# Reading the interface of a minibinder against an AraC effector-binding domain

The target is an AraC effector-binding domain-containing protein from Anaerococcus.

Target sequence, possibly a single domain of the protein: MQVNVDKKLAFKIAGQSFTIKNREDAEDIKKEFLKEYEELIKSFGSAFGLMEYNAIDQNYNYFIGFEICDPDLIENNNFIINEIPESTYLEVPVDTDGGIKEAYRYTYEDYFPNKKYFHGLGPDIEFYQYDEENNSIGNTKLFICLRENPHA

Starting minibinder, 74 residues: MSEEQRERLERLLEELEIAQSNYEYQERYLEELEENAEDGDDEDDIFFARIRLVEIRDDIEVLAEEIEEILESQ

Folding the sequences together gives this model.
Amino acid sequence: MQVNVDKKLAFKIAGQSFTIKNREDAEDIKKEFLKEYEELIKSFGSAFGLMEYNAIDQNYNYFIGFEICDPDLIENNNFIINEIPESTYLEVPVDTDGGIKEAYRYTYEDYFPNKKYFHGLGPDIEFYQYDEENNSIGNTKLFICLRENPHA
Amino acid sequence: MSEEQRERLERLLEELEIAQSNYEYQERYLEELEENAEDGDDEDDIFFARIRLVEIRDDIEVLAEEIEEILESQ
Repeated sequence: MQVNVDKKLAFKIAGQSFTIKNREDAEDIKKEFLKEYEELIKSFGSAFGLMEYNAIDQNYNYFIGFEICDPDLIENNNFIINEIPESTYLEVPVDTDGGIKEAYRYTYEDYFPNKKYFHGLGPDIEFYQYDEENNSIGNTKLFICLRENPHA
Repeated sequence: MSEEQRERLERLLEELEIAQSNYEYQERYLEELEENAEDGDDEDDIFFARIRLVEIRDDIEVLAEEIEEILESQ
């Protein structure tokens, strides 16, 4: 697995927020969103899924939407704005036979135990890309927020 | 300590207790999954349980650091 550590500037996503109990519950939400907004995905070329656990409430927030530069360009009243601060990320490719599950497994079971970085405070970010050649939408990257070990 | 800091400290301590209890529950759940696992049938459940343990531990670390910062600023 070849991975990169890189800084990503702050960005904004217009989309929808869902509270779910388990990570796997997001799959049906993702499928319905990508189907409902297929033309927007083709126009933007890509979409983002953000996953964040809350240990106090014992649930996840799953946010799915489109990167935007100007929030005033949103004409859809079903969308809200999520602002993602500048941060450092582990970029993990998802173009292998293992798919998104293997990217998560590598990150949590191989990368974090053997590196000086800890999981950062931001959401896990899934990148969905429209493949014009196959007329399909799929996960192509995973971005995992990092923070440095203060004792490094 | 200001009244505002005391209220924040009390909330953080309550949240830490909740997160620690959640971690202990999830740890036992994972142990049960691993003990009762049939080959291949529970791989996704075990995988997601392991991720959740990391997620809970990260929240606990953040809470502990915030509490420590308040106590050290006194």

All structures and changes in binding described here come from computation, and none has been measured.

## Round 1: E55->S + V62->I

The pair E55->S + V62->I is predicted to be damaging relative to the starting design, our template until something scores above it. On helix 2, binder E55 forms a salt bridge with target R23, hydrogen-bonds to Y60 and lies against Y53, though it also sits near the like-charged target D124. Binder V62 rests on target L121. The variant cannot be placed reliably on the target, and neither substitution can be blamed alone.

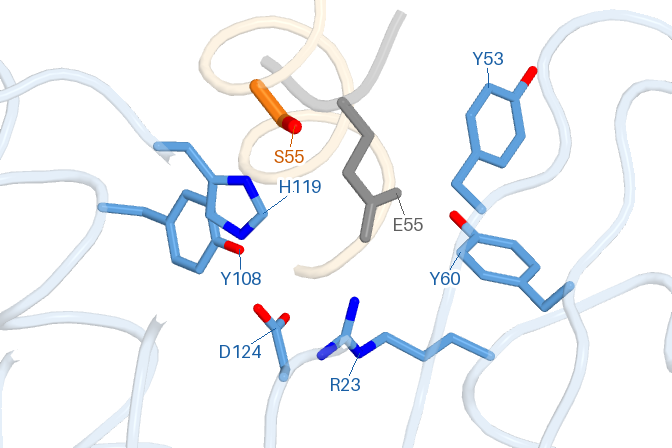
E55->S, with the old side chain in gray, the new one in orange and target R23, Y53, Y60, Y108, H119 and D124 in blue. Each close-up shows one of several predicted models, with close polar atoms joined by dashes; the text goes by what most predictions agree on, which may be fewer bonds.

## Round 2: E55->A

On its own, E55->A comes out behind in the prediction. Again there is no trustworthy model of the complex. A methyl group can form neither the salt bridge nor the hydrogen bond, so losing these polar contacts probably costs more than is gained by removing the charge beside target D124.

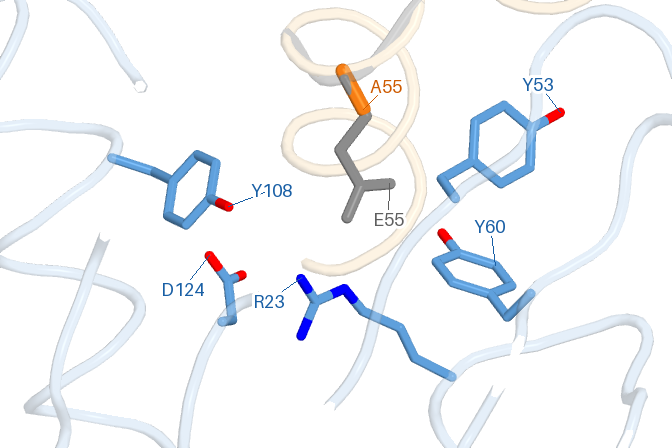
E55->A laid onto the template's pose, with target R23, Y53, Y60, Y108 and D124.

## Round 3: N22->T

N22->T scores far below the template. Binder N22, on helix 1, hydrogen-bonds to target Y53 and the backbone of A55 while leaning on Q58. The variant's placement is uncertain, but threonine has less reach and no amide, and presumably cannot span the same partners.

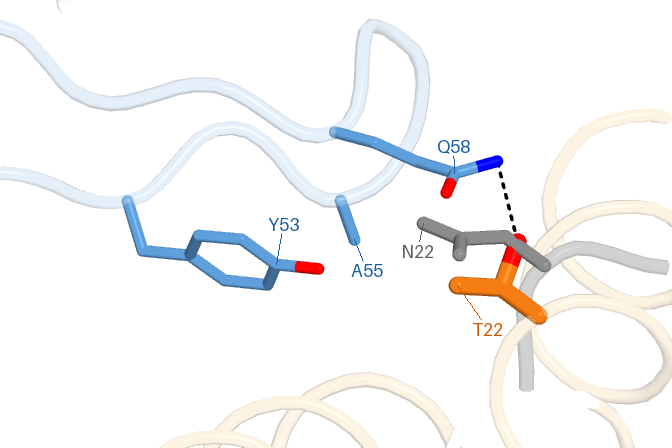
N22->T beside target Y53, A55 and Q58.

## Round 4: R52->N

The prediction puts R52->N behind the template. From helix 2, binder R52 lies along target Y53 and hydrogen-bonds to the target's N22, Y60 and K21 backbone. No dependable binding mode emerges for the variant. Asparagine is likely too short to cover the ring and still reach a polar partner beyond it.

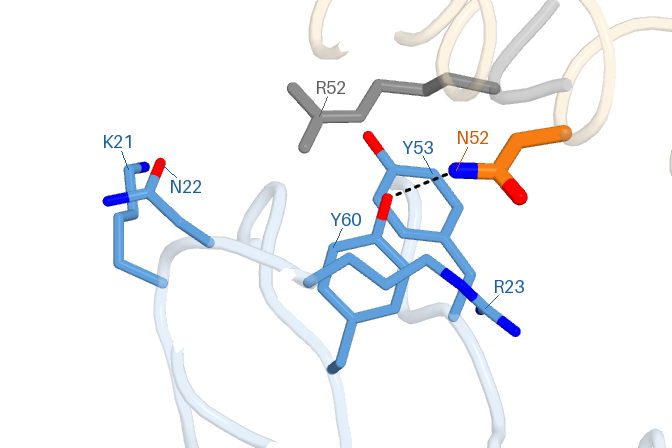
R52->N among target K21, N22, R23, Y53 and Y60.

## Round 5: E15->N + E65->Y

Together, E15->N + E65->Y are predicted to be advantageous, and both enter the template. On helix 1, binder N15 touches target I56 just as the glutamate does. On helix 2, Y65 gives up a salt bridge to target R147 and finds no lasting partner. Elsewhere, binder V54 replaces D58 in packing against target H119, and binder D45 no longer sits near the like-charged target E24. Those shifts may help, but the substituted residues' own contacts do not explain the gain.

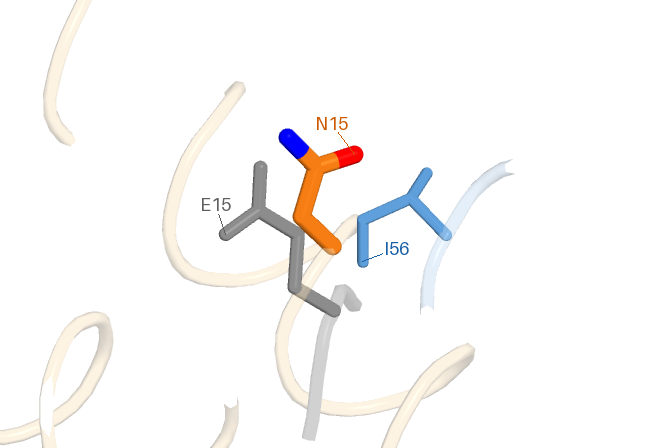
E15->N next to target I56.

## Round 6: R50->H + D58->N

R50->H + D58->N is predicted to be tolerated, with no real gain, so the template stands. Binder H50 still touches target E109 but loses the arginine's salt bridge. Binder N58 simply rests against target H119, where the aspartate hydrogen-bonds to that ring and touches L121. Neither polar link looks essential.

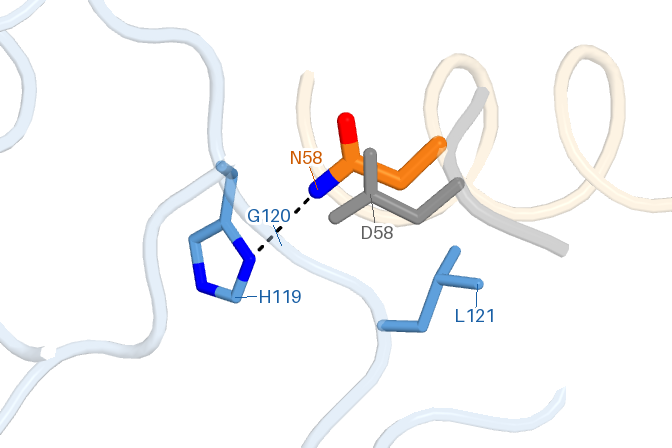
D58->N with target H119, G120 and L121.

## Round 7: R50->K + E61->N

With R50->K + E61->N, the design scores level with the template and is not kept. Lysine preserves the salt bridge to target E109, whereas binder N61 lets go of target R147 and picks up nothing steady. That ion pair seems to contribute little, as is common where water competes for the charges.

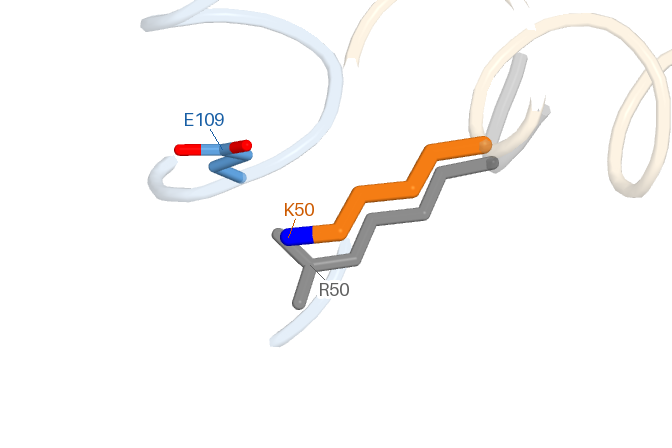
R50->K facing target E109.

## Round 8: F47->L

F47->L comes out ahead in the prediction and joins the template. Early in helix 2, binder F47 lies against K101, Y104 and R105 of a target helix. Leucine keeps Y104 and R105 and exchanges K101 for E109. Its neighbors settle in too, binder D44 against target K101 and binder I51 against target Y104. The smaller hydrophobic side chain plausibly lets the two helices fit together more closely.

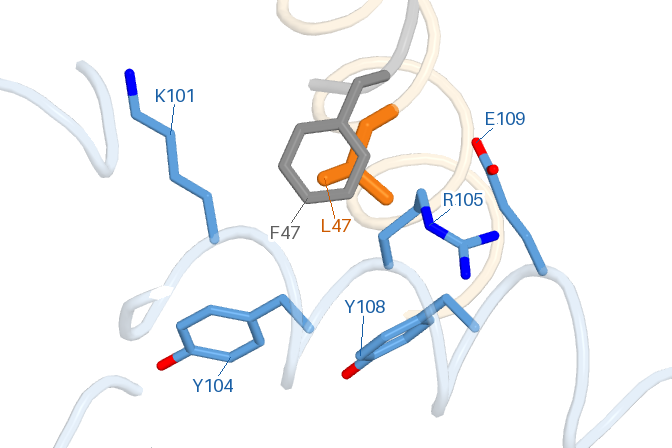
F47->L against target K101, Y104, R105, Y108 and E109.

## Round 9: Y65->E

The reversion Y65->E is neutral in the prediction, and the template keeps its tyrosine. In the current model that ring touches target H151, while the restored glutamate has no persistent partner. Position 65 appears to matter little here, which cautions against crediting it for round 5.

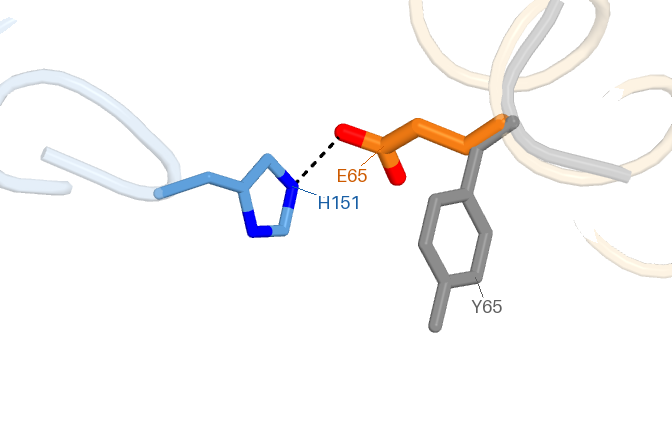
Y65->E near target H151.

## Round 10: R52->Q + E55->Q

R52->Q + E55->Q scores below the template. Binder Q52 still lies on target Y53 and hydrogen-bonds to both Y53 and Y60. Binder Q55 retains only its packing against Y53, losing the salt bridge to target R23 and the hydrogen bond to Y60. The visible loss is greater at 55, but position 52 also gives up target K21 and N22, so either could be responsible.

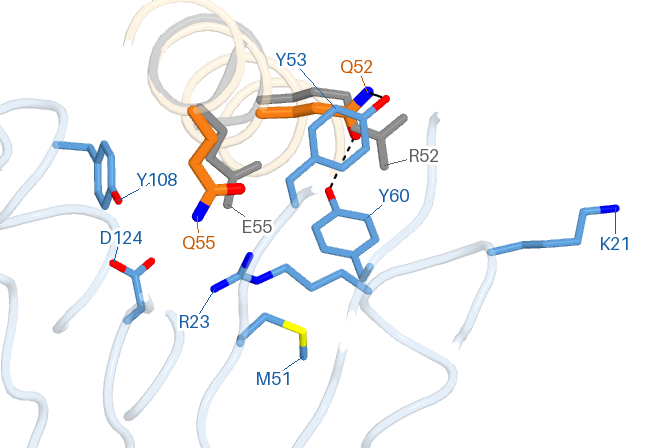
R52->Q + E55->Q, with target K21, R23, Y53, Y60 and D124 among the surrounding residues.

## Round 11: D58->E + E61->M

The prediction finds D58->E + E61->M tolerated but no better, leaving the template unchanged. Binder D58 by now has its own salt bridge to target R147, which glutamate preserves while trading the hydrogen bond to target H119 for simple packing. Binder M61 only grazes R147. Once more, the charge at 61 seems dispensable.

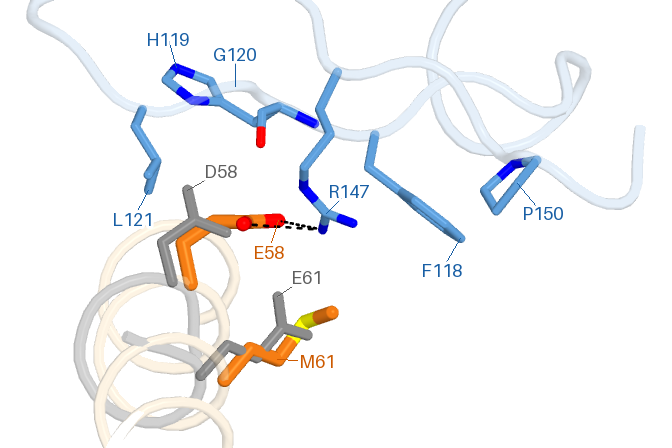
D58->E + E61->M beside target F118, H119, G120, L121, R147 and P150.

## Round 12: A19->M + N22->S

A19->M + N22->S is predicted to be severely damaging. Binder A19 just brushes target A55 and I56, a helical turn from where binder N22 bonds to the A55 backbone. The variant has no reliable docked position. Methionine may crowd this target loop, but given round 3, losing the asparagine could be enough.

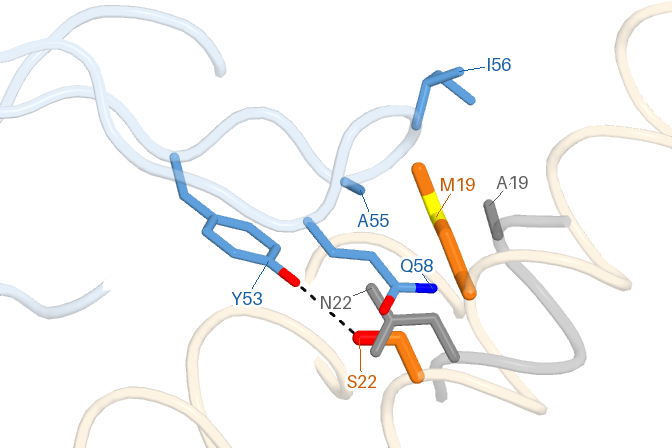
A19->M + N22->S with target Y53, A55, I56 and Q58.

## Round 13: D59->I + E61->H

The variant carrying D59->I + E61->H falls behind in the prediction. Binder I59 stays against target A55 but cannot reproduce the aspartate's hydrogen bond to its backbone. Binder H61 makes only glancing contact with target F118, and neither 58 nor 61 now forms a salt bridge with target R147. Since 61 has accepted other substitutions, the lost backbone bond is the likelier cause, though it is not isolated.

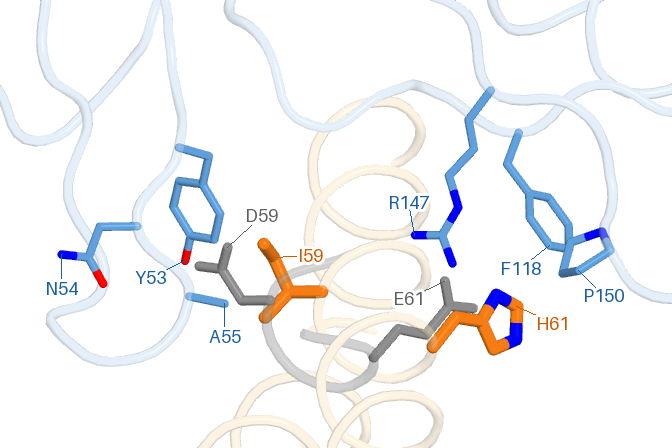
D59->I + E61->H with target Y53, N54, A55, F118, R147 and P150.

## Round 14: D44->E + E55->D

D44->E + E55->D scores below the template. Binder E44 maintains the salt bridge to target K101. Binder D55 keeps its polar links to target R23 and Y60, remains near D124, and loses only the packing against Y60. The shorter acid may fit less comfortably, but such similar contacts offer little explanation.

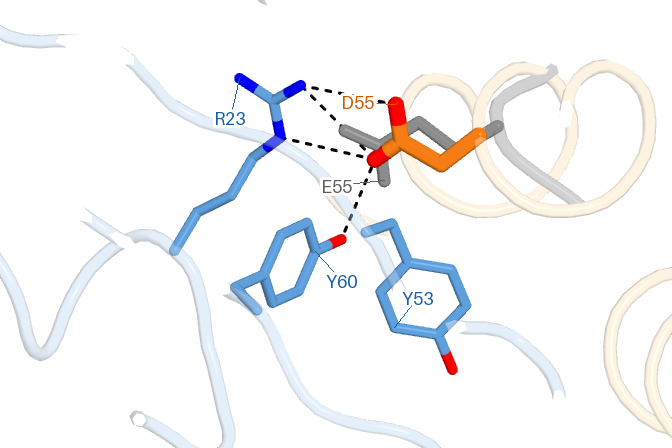
E55->D beside target R23, Y53 and Y60.

## Round 15: R52->S

R52->S comes out far behind in the prediction. The complex can no longer be modelled with confidence. Serine is shorter still than the asparagine of round 4, which supports the idea that binder position 52 must stretch across target Y53 and Y60.

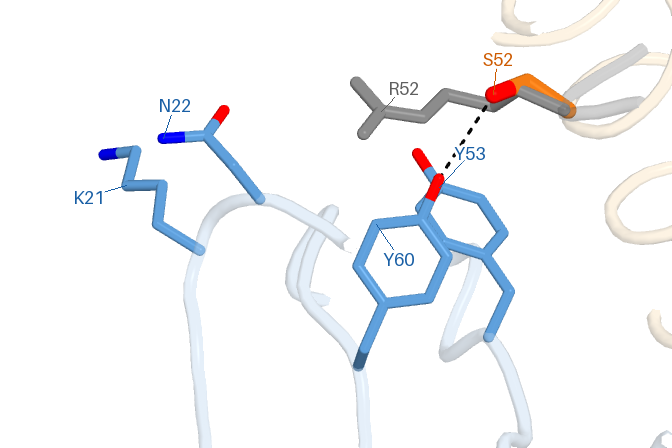
R52->S among target K21, N22, Y53 and Y60.

## Round 16: E55->H

E55->H is predicted to be advantageous and is carried forward. The histidine gives up target R23 and Y60, lies against Y53 and H119, and hydrogen-bonds to Y108, H119 and D124. Target D124 thus changes from a like-charged neighbor into a partner, a likely source of the gain. Position 55 apparently needs well-placed polar contacts more than a negative charge: alanine and serine lack the reach, aspartate still faces D124, and glutamine makes no hydrogen bond in its model.

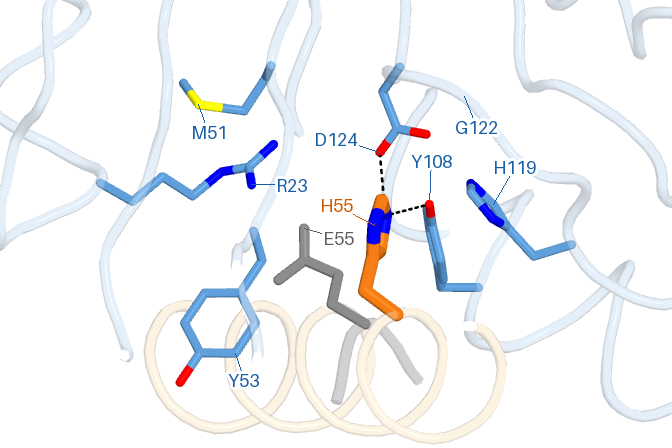
E55->H surrounded by target R23, M51, Y53, Y108, H119, G122 and D124.

## Round 17: V54->Y + D59->Q

V54->Y + D59->Q scores above the template and replaces it. Binder Y54 retains the valine's contacts with target Y108 and H119 and extends to F112, covering more of this aromatic patch. Binder Q59 keeps the hydrogen bond to the backbone of target A55 and adds one to that of Y53, as suits a longer side chain that both donates and accepts. Both changes look useful, but their shares cannot be separated.

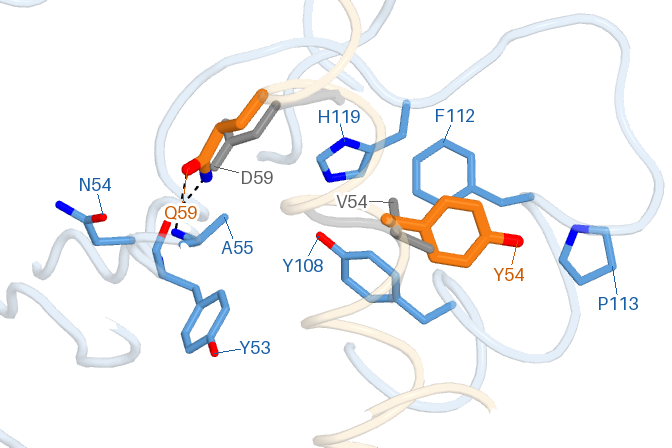
V54->Y + D59->Q with target Y53, N54, A55, Y108, F112, P113 and H119.

## Round 18: R52->F + I56->L

In combination, R52->F + I56->L are predicted to be damaging. Binder F52 lies against target Y53 and Q58 but loses the arginine's packing and hydrogen bond with Y60. Binder L56 keeps target A55 and loses Y53, while binder N22 switches a hydrogen bond from target Y53 to the backbone of target I56. Bulk alone seems insufficient at 52, although the leucine may share the blame.

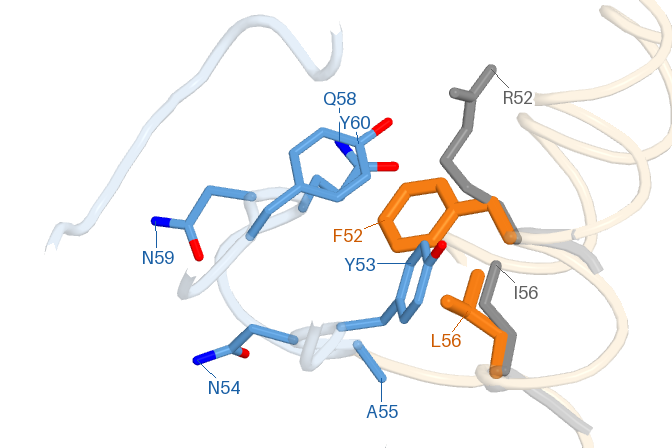
R52->F + I56->L against target Y53, N54, A55, Q58, N59 and Y60.

## Round 19: A19->V + I46->P

A19->V + I46->P comes out behind in the prediction, so neither is kept. Binder V19 makes fuller contact with target A55 and I56, while P46 loses the isoleucine's faint touch on target E109. Nearby, binder D45 takes over the salt bridges to target K101 and R105 from D44. Proline lacks a backbone NH and may distort the start of helix 2, but crowding by the valine cannot be excluded.

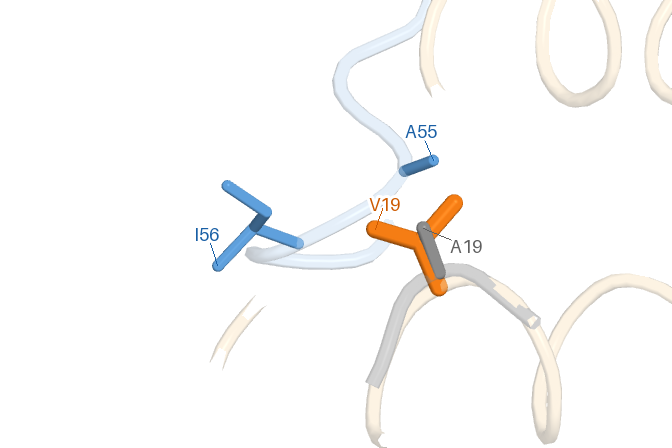
A19->V next to target A55 and I56.

## What this target wants from a binder

The best design is the template from round 17, carrying E15->N + F47->L + V54->Y + E55->H + D59->Q + E65->Y. It scores far above the starting design, and its interface is predicted with confidence.

Final sequence: MSEEQRERLERLLENLEIAQSNYEYQERYLEELEENAEDGDDEDDILFARIRLYHIRDQIEVLAYEIEEILESQ

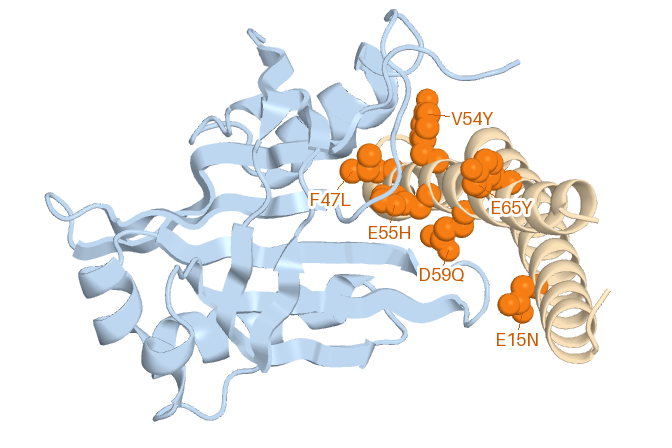
The whole final complex, with the target in pale blue, the binder in pale orange and side chains that differ from the start as orange spheres.

The predictions favor precise polar contacts around target Y53, A55 and Y60. On the binder, that means asparagine at 22 for Y53 and the A55 backbone, and arginine at 52, long enough to lie across both tyrosines and hydrogen-bond to Y60. Position 59 appears to want a partner for the target backbone, such as glutamine. At 55, histidine is the best residue tried, bonding to target Y108 and D124.

Beside this polar center, the models favor hydrophobic side chains that fit the target helix bearing Y104 and Y108. Leucine is preferred to phenylalanine at binder position 47, I51 covers both tyrosines, and Y54, tested only alongside Q59, reaches target F112. Binder positions 50, 58, 61 and 65 look more permissive, and their salt bridges to target E109 or R147 seem to add little.

Above all, the predictions argue against replacing binder N22, shortening R52 or putting a small side chain at 55. With less certainty, since these come from paired substitutions, they also discourage purely hydrophobic residues at 52 or 59 and a proline near the start of helix 2.